# Fitting a minibinder to a Bacteroidota zinc ribbon domain-containing protein

This site on a zinc ribbon domain-containing protein from Bacteroidota mixes oily helical surfaces with acidic and basic side chains. A binder must cover the oily parts without stranding charged or polar groups away from water. All structures and binding effects here are computed and may be mistaken.

Target: MEVSMEREQVDYILVYFSYLMTSDEALALRHCTSSEKLATMTEGDREKMTPIYLSKGWLTDEKDALDLLKDGIDRFYQNVAERIMAEHADKVFMNKCPKCGRLARTPKARQCGHCGNEWR

Starting binder, a 66-residue minibinder: SEERRLRALYIQLMNQALQQRGRFKSEAALRAFFDRLAVRFGITSEAQLKVLDNSFRDAAEELFGQ

Predicted starting complex, target first:
Amino acid sequence: MEVSMEREQVDYILVYFSYLMTSDEALALRHCTSSEKLATMTEGDREKMTPIYLSKGWLTDEKDALDLLKDGIDRFYQNVAERIMAEHADKVFMNKCPKCGRLARTPKARQCGHCGNEWR
Amino acid sequence: SEERRLRALYIQLMNQALQQRGRFKSEAALRAFFDRLAVRFGITSEAQLKVLDNSFRDAAEELFGQ
């Protein structure tokens, strides 16, 4: 049950239905991306940029947001997508190809990227 | 890992673009925005550039597709 959702479904939800994330989830998402970028800098550049990233909301020190990341980013992505589907399934449009059943790349796509089928 | 980083890059680029829903007057304006994101995120490798291009196409479809 914990791994019922495929990576492409998770990513689709996180990309196209990100407005359904909580504030803590949105902070956590920006935080982990920003942390990886900061880790590529020299110590001096990191010291300069960290307060800037905090002021822009690209990093956070909020415990509730950081707790969401405790099991790593892959688990975090899965958890967010699962919560969105558990609480907001009626707002999530899964644009599946009527011919092959695979998820289209976007909610508005009218062509399947897997089998080439087109629809309105 | 590189796969994890490329996944995160795609999600971030798409979130940046779709946050600006309604602010792009044309596909050309969206392209210019993605060019700035490429600089901001230090996108240089062939794999990263492919992610950037895929992100642009997906964002254009979502923002301007009918």

Each design mutates the template, the best binder so far. Residues belong to the binder unless marked as the target's.

## Design 1: E3L and N15D

In helix 1, E3 forms a salt bridge with target R7, and N15 hydrogen-bonds to target S18. True or false: this variant binds less tightly than the template?

Prediction: True, far less tightly. No reliable pose emerges. Aspartate may be costly to bury near target L14 and L29, but the mutations' effects cannot be separated.

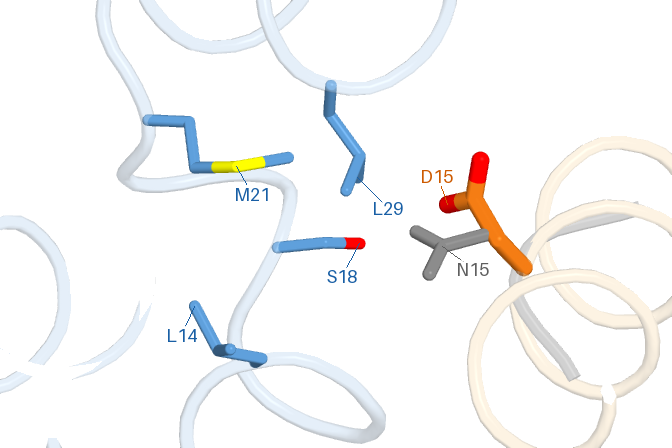
N15D overlaid on the template's pose near target L14, S18, M21 and L29, with the old side chain gray, the new orange and the target blue. The close-ups each come from a single predicted structure, whose polar contacts are dashed; a bond that most other predictions lack is treated as absent in the text.

## Design 2: I11T and R40M

I11 rests against target L29 and Y77, while R40, in helix 2, lies on target W58. Is this variant an improvement?

Prediction: No, a large step backward. The binder cannot be placed with confidence. Threonine, smaller and more polar than isoleucine, probably suits this oily patch poorly, though R40M may contribute.

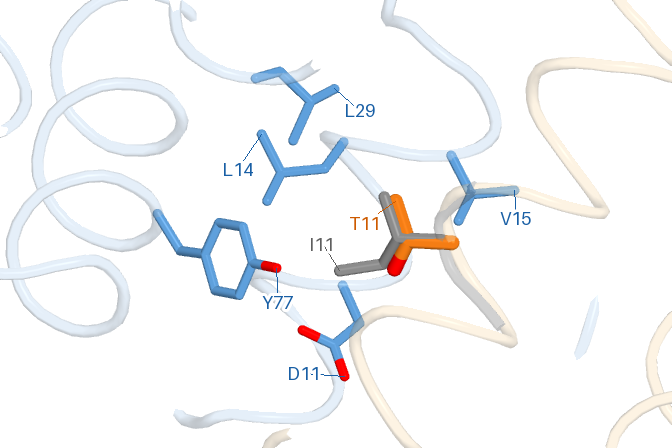
I11T overlaid on the template's pose near target L14, L29 and Y77.

## Design 3: E3D and R7K

E3 pairs with target R7. The binder's own R7 lies against target R7, D11 and Y77, forming salt bridges with target D11 and D74. Where does this variant land relative to the template?

Prediction: Far below it. D3 makes no lasting contact. K7 keeps target D11 and Y77 but loses D74, and helix 3 loses packing on target T106 and A109. Lysine probably cannot span the acids as arginine's broad guanidinium group does.

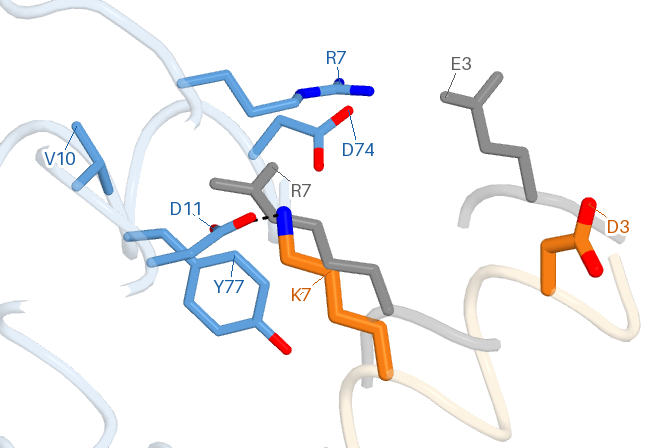
R7K and E3D beside target R7, D11, D74 and Y77.

## Design 4: R7N and L18I

R7 bridges target D11 and D74, and L18, in helix 1, covers target V15 and Y16. Does this variant retain, exceed or fall short of the template's binding?

Prediction: It falls far short. Its placement is uncertain. Short, neutral asparagine cannot form salt bridges, a likely cause, although isoleucine's different branching may also matter.

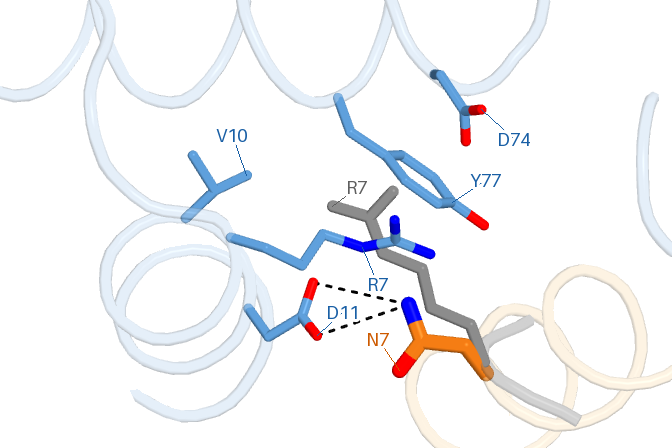
R7N near target D11, D74 and Y77.

## Design 5: E3Q and G42N

E3 pairs with target R7, while loop residue G42 only grazes target K37. True or false: this variant binds less tightly than the template?

Prediction: False; binding is roughly equal, and the template stays. Q3 loses the salt bridge, and N42 remains peripheral. That bridge appears dispensable, pointing toward N15D and R7K as the likelier causes of the earlier losses.

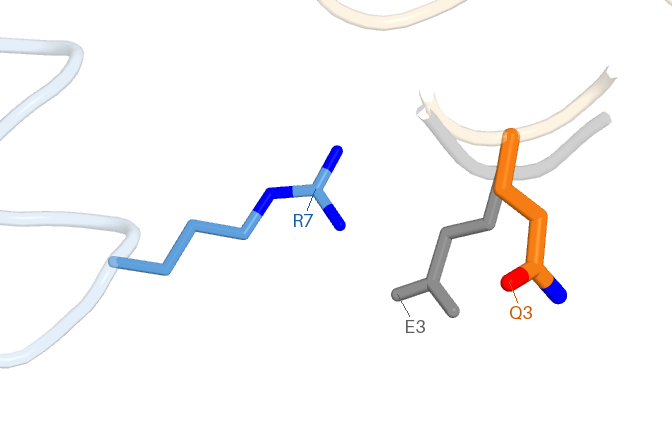
E3Q beside target R7.

## Design 6: E3M and I11A

E3 meets target R7, and I11 sits against target L29 and Y77. Does this variant improve on the template?

Prediction: No, it is much worse. No dependable pose appears. Since E3's charge seems optional, the likelier cause is a cavity left by alanine, consistent with the threonine result.

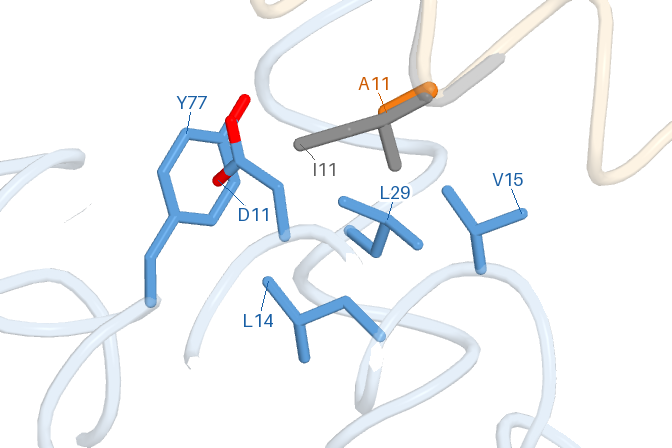
I11A overlaid on the template's pose near target L14, L29 and Y77.

## Design 7: Y10F and E61M

Y10, in helix 1, touches target V15. E61, in helix 3, lies against target loop residues T106 and A109. Where does this variant land?

Prediction: On par, so the template stays. F10 and M61 keep the same partners. These contacts seem to rely on the ring and carbon chain more than the hydroxyl or charge.

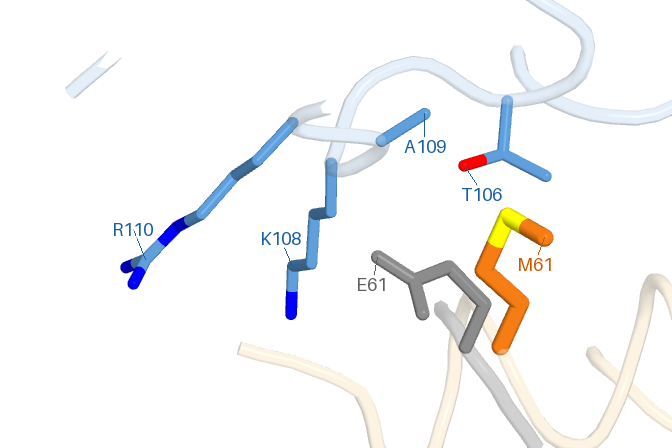
E61M near target T106, K108 and A109.

## Design 8: N54R and E62A

In helix 3, N54 brushes target R105. E62 lies against target Y16 and K108 and hydrogen-bonds to K108 through its backbone. Is the template's binding retained, exceeded or reduced?

Prediction: Exceeded, and this becomes the template. A62 keeps the backbone bond and target Y16 contact but no longer packs against target K108. R21 is no longer close to that lysine, perhaps easing repulsion. Yet R54 puts a positive charge near target R105, so the contacts do not clearly explain the gain.

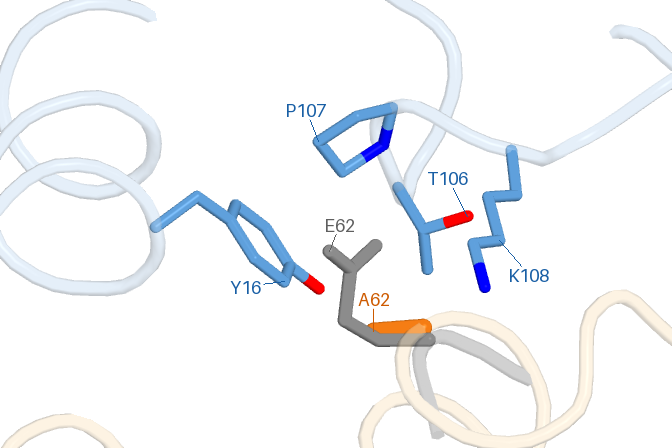
E62A near target Y16, T106, P107 and K108.

## Design 9: R7A and D58W

R7 bridges target D11 and D74, while D58, in helix 3, forms a salt bridge with target R105. True or false: this variant binds less tightly than the template?

Prediction: True, by a wide margin. No convincing pose results. Alanine's outcome matches those of lysine and asparagine, suggesting that position 7 needs arginine. Bulky, neutral W58 on the binder may add to the loss.

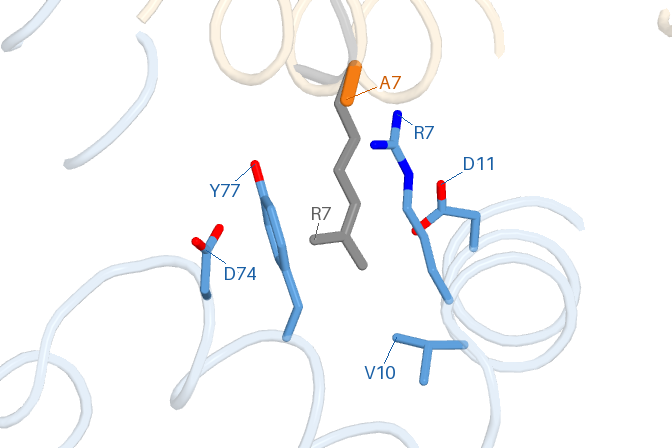
R7A overlaid on the template's pose near target D11, D74 and Y77.

## Design 10: A8L and N15H

A8, in helix 1, scarcely reaches target E36 and Y77. N15 hydrogen-bonds to target S18. Is this variant an improvement?

Prediction: Yes, an improvement, and both mutations join the template. L8 reaches target C32 and I73. H15 keeps the hydrogen bond while packing against target S18 and L29, and Q12 gains a hydrogen bond to target T33. Some packing is lost elsewhere, but the larger side chains plausibly fill unused space. Neither can be credited alone.

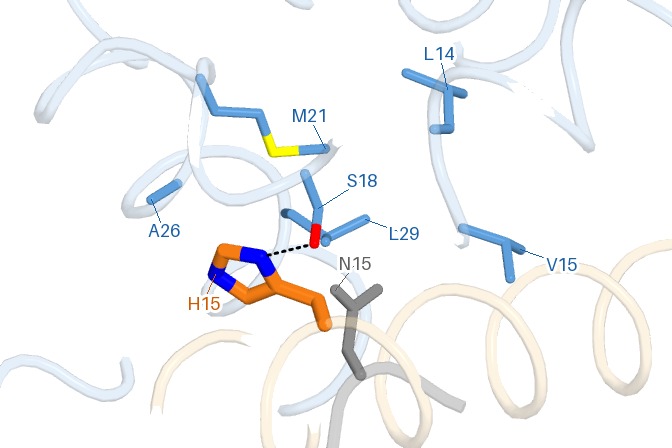
N15H near target L14, S18, A26 and L29.

## Design 11: R4Q and Q12Y

In helix 1, R4 touches target I73 and pairs with target D74. Q12 lies on target L29 and T33, hydrogen-bonding to T33 and the backbone of target R30. Where does this variant land?

Prediction: Far below the template. Q4 trades the salt bridge for a hydrogen bond. Y12 rests on target R30 and T33 but loses glutamine's hydrogen bonds, which its bulky ring is probably ill shaped to make. Either mutation could contribute.

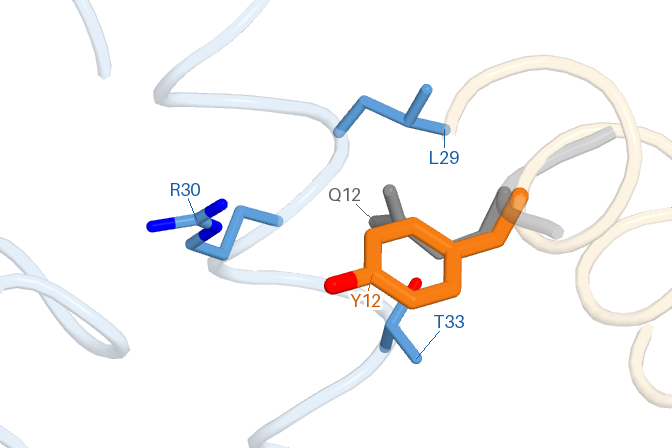
Q12Y beside target L29, R30 and T33.

## Design 12: R4S and L63I

R4 contacts target I73 and D74, while L63, in helix 3, skims target K108. Does this variant retain, exceed or fall short of the template's binding?

Prediction: It retains it, without replacing the template. S4 loses the salt bridge and only grazes target I73; the binder's I63 stays marginal. R4 seems dispensable, making Q12Y the stronger suspect in design 11.

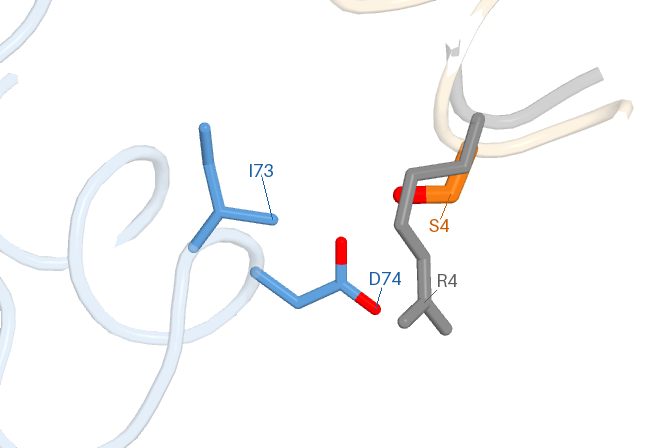
R4S beside target I73 and D74.

## Design 13: R4S and S55A

R4 pairs with target D74, whereas S55, in helix 3, has no persistent target contact. True or false: this variant binds less tightly than the template?

Prediction: False; binding is about equal, and the template stays. S4 again gives up the bridge, and A55 makes no stable contact. R7 may be partner enough for target D74.

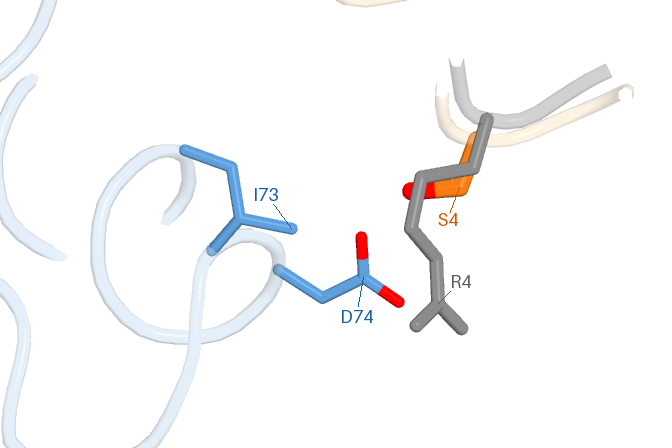
R4S near target I73 and D74.

## Design 14: Q19D and R40K

Q19, in helix 1, brushes target S18 and Y19. R40 lies on target W58, makes a backbone hydrogen bond to target K37 and sits near the like-charged target R30. Is this variant an improvement?

Prediction: No, it is on par and is not kept. Neither new residue holds a target contact. I11 and Q12 lose some packing, while R7, L8 and H15 gain contacts that may compensate.

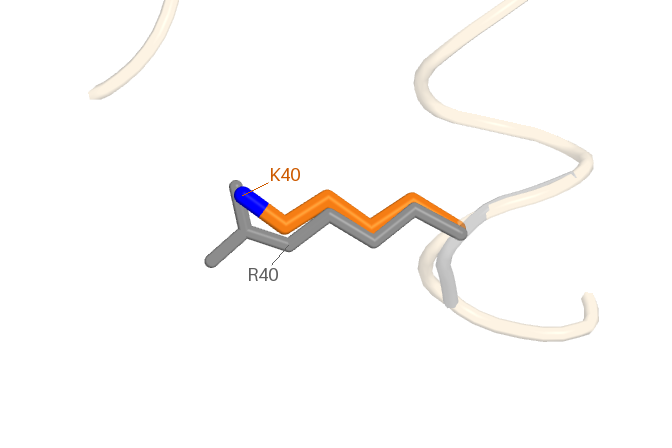
R40K with the old binder overlaid on the new pose and no target residue close enough to draw.

## Design 15: R54D and L63D

R54 sits near the like-charged target R105, and L63 skims target K108. Where does this variant land?

Prediction: Below the template. Neither aspartate forms a salt bridge; each only grazes its basic neighbor. Aspartate's low helix propensity may weaken helix 3, but the contacts leave the cause open.

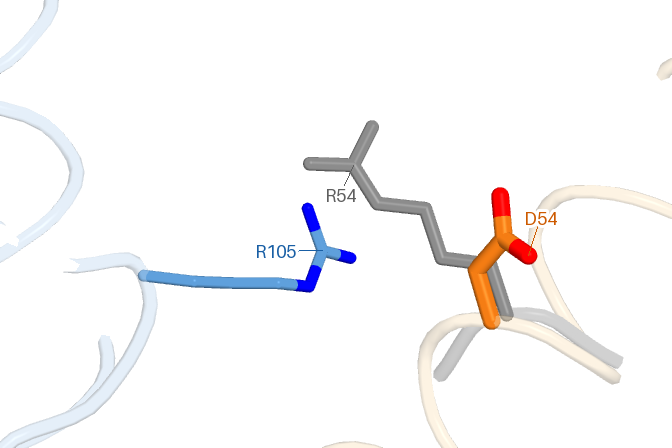
R54D beside target R105.

## Design 16: R40K and S55A

R40 contacts target K37 and W58, while S55 has no steady partner. Is the template's binding retained, exceeded or reduced?

Prediction: Reduced. K40 loses arginine's contacts, A55 adds none, and I11 shifts from target L14 to V15. Each mutation was tolerated in another pairing, so any cost of R40K seems to depend on context.

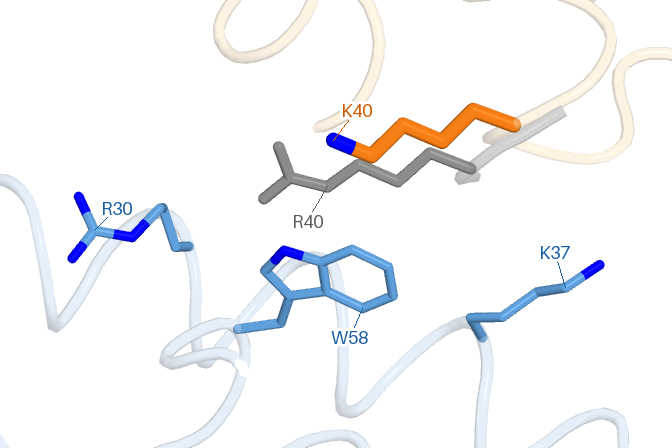
R40K near target R30, K37 and W58.

## What this target wants

Design 10 is the overall best. It carries A8L, N15H, N54R and E62A, and is predicted to bind far better than the starting binder.

Final binder: SEERRLRLLYIQLMHQALQQRGRFKSEAALRAFFDRLAVRFGITSEAQLKVLDRSFRDAAEALFGQ

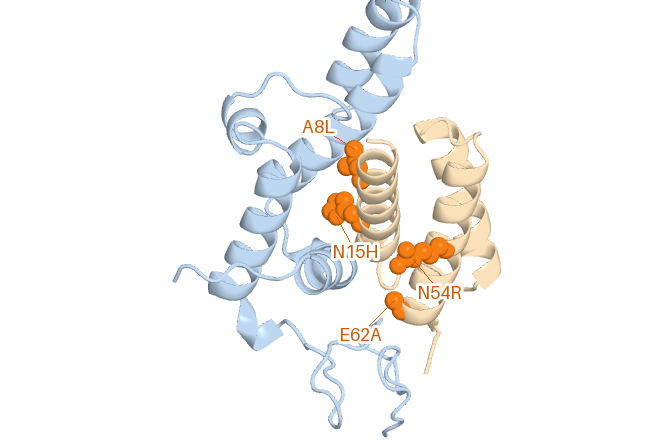
The final complex, with the target pale blue, the binder pale orange and the mutated side chains as orange spheres.

The predictions favor an interface carried mainly by helix 1. Position 7 wants arginine to bridge target D11 and D74, and position 11 a substantial hydrophobic side chain against target L14, L29 and Y77. Glutamine at 12 supplies hydrogen bonds to target R30 and T33. Leucine at 8 and histidine at 15 are favored together, covering target C32, I73 and L29 while keeping the bond to target S18.

In helix 3, the predictions favor R54 with A62, beside D58's salt bridge to target R105. R40 is worth keeping against target W58, though that evidence is mixed. The salt bridges at positions 3 and 4 appear optional.

The modelled losses argue against replacing R7, shrinking I11, putting tyrosine at 12 or aspartate at 15, and adding aspartates at both 54 and 63. Because every design changes two residues, these single-position preferences remain inferences.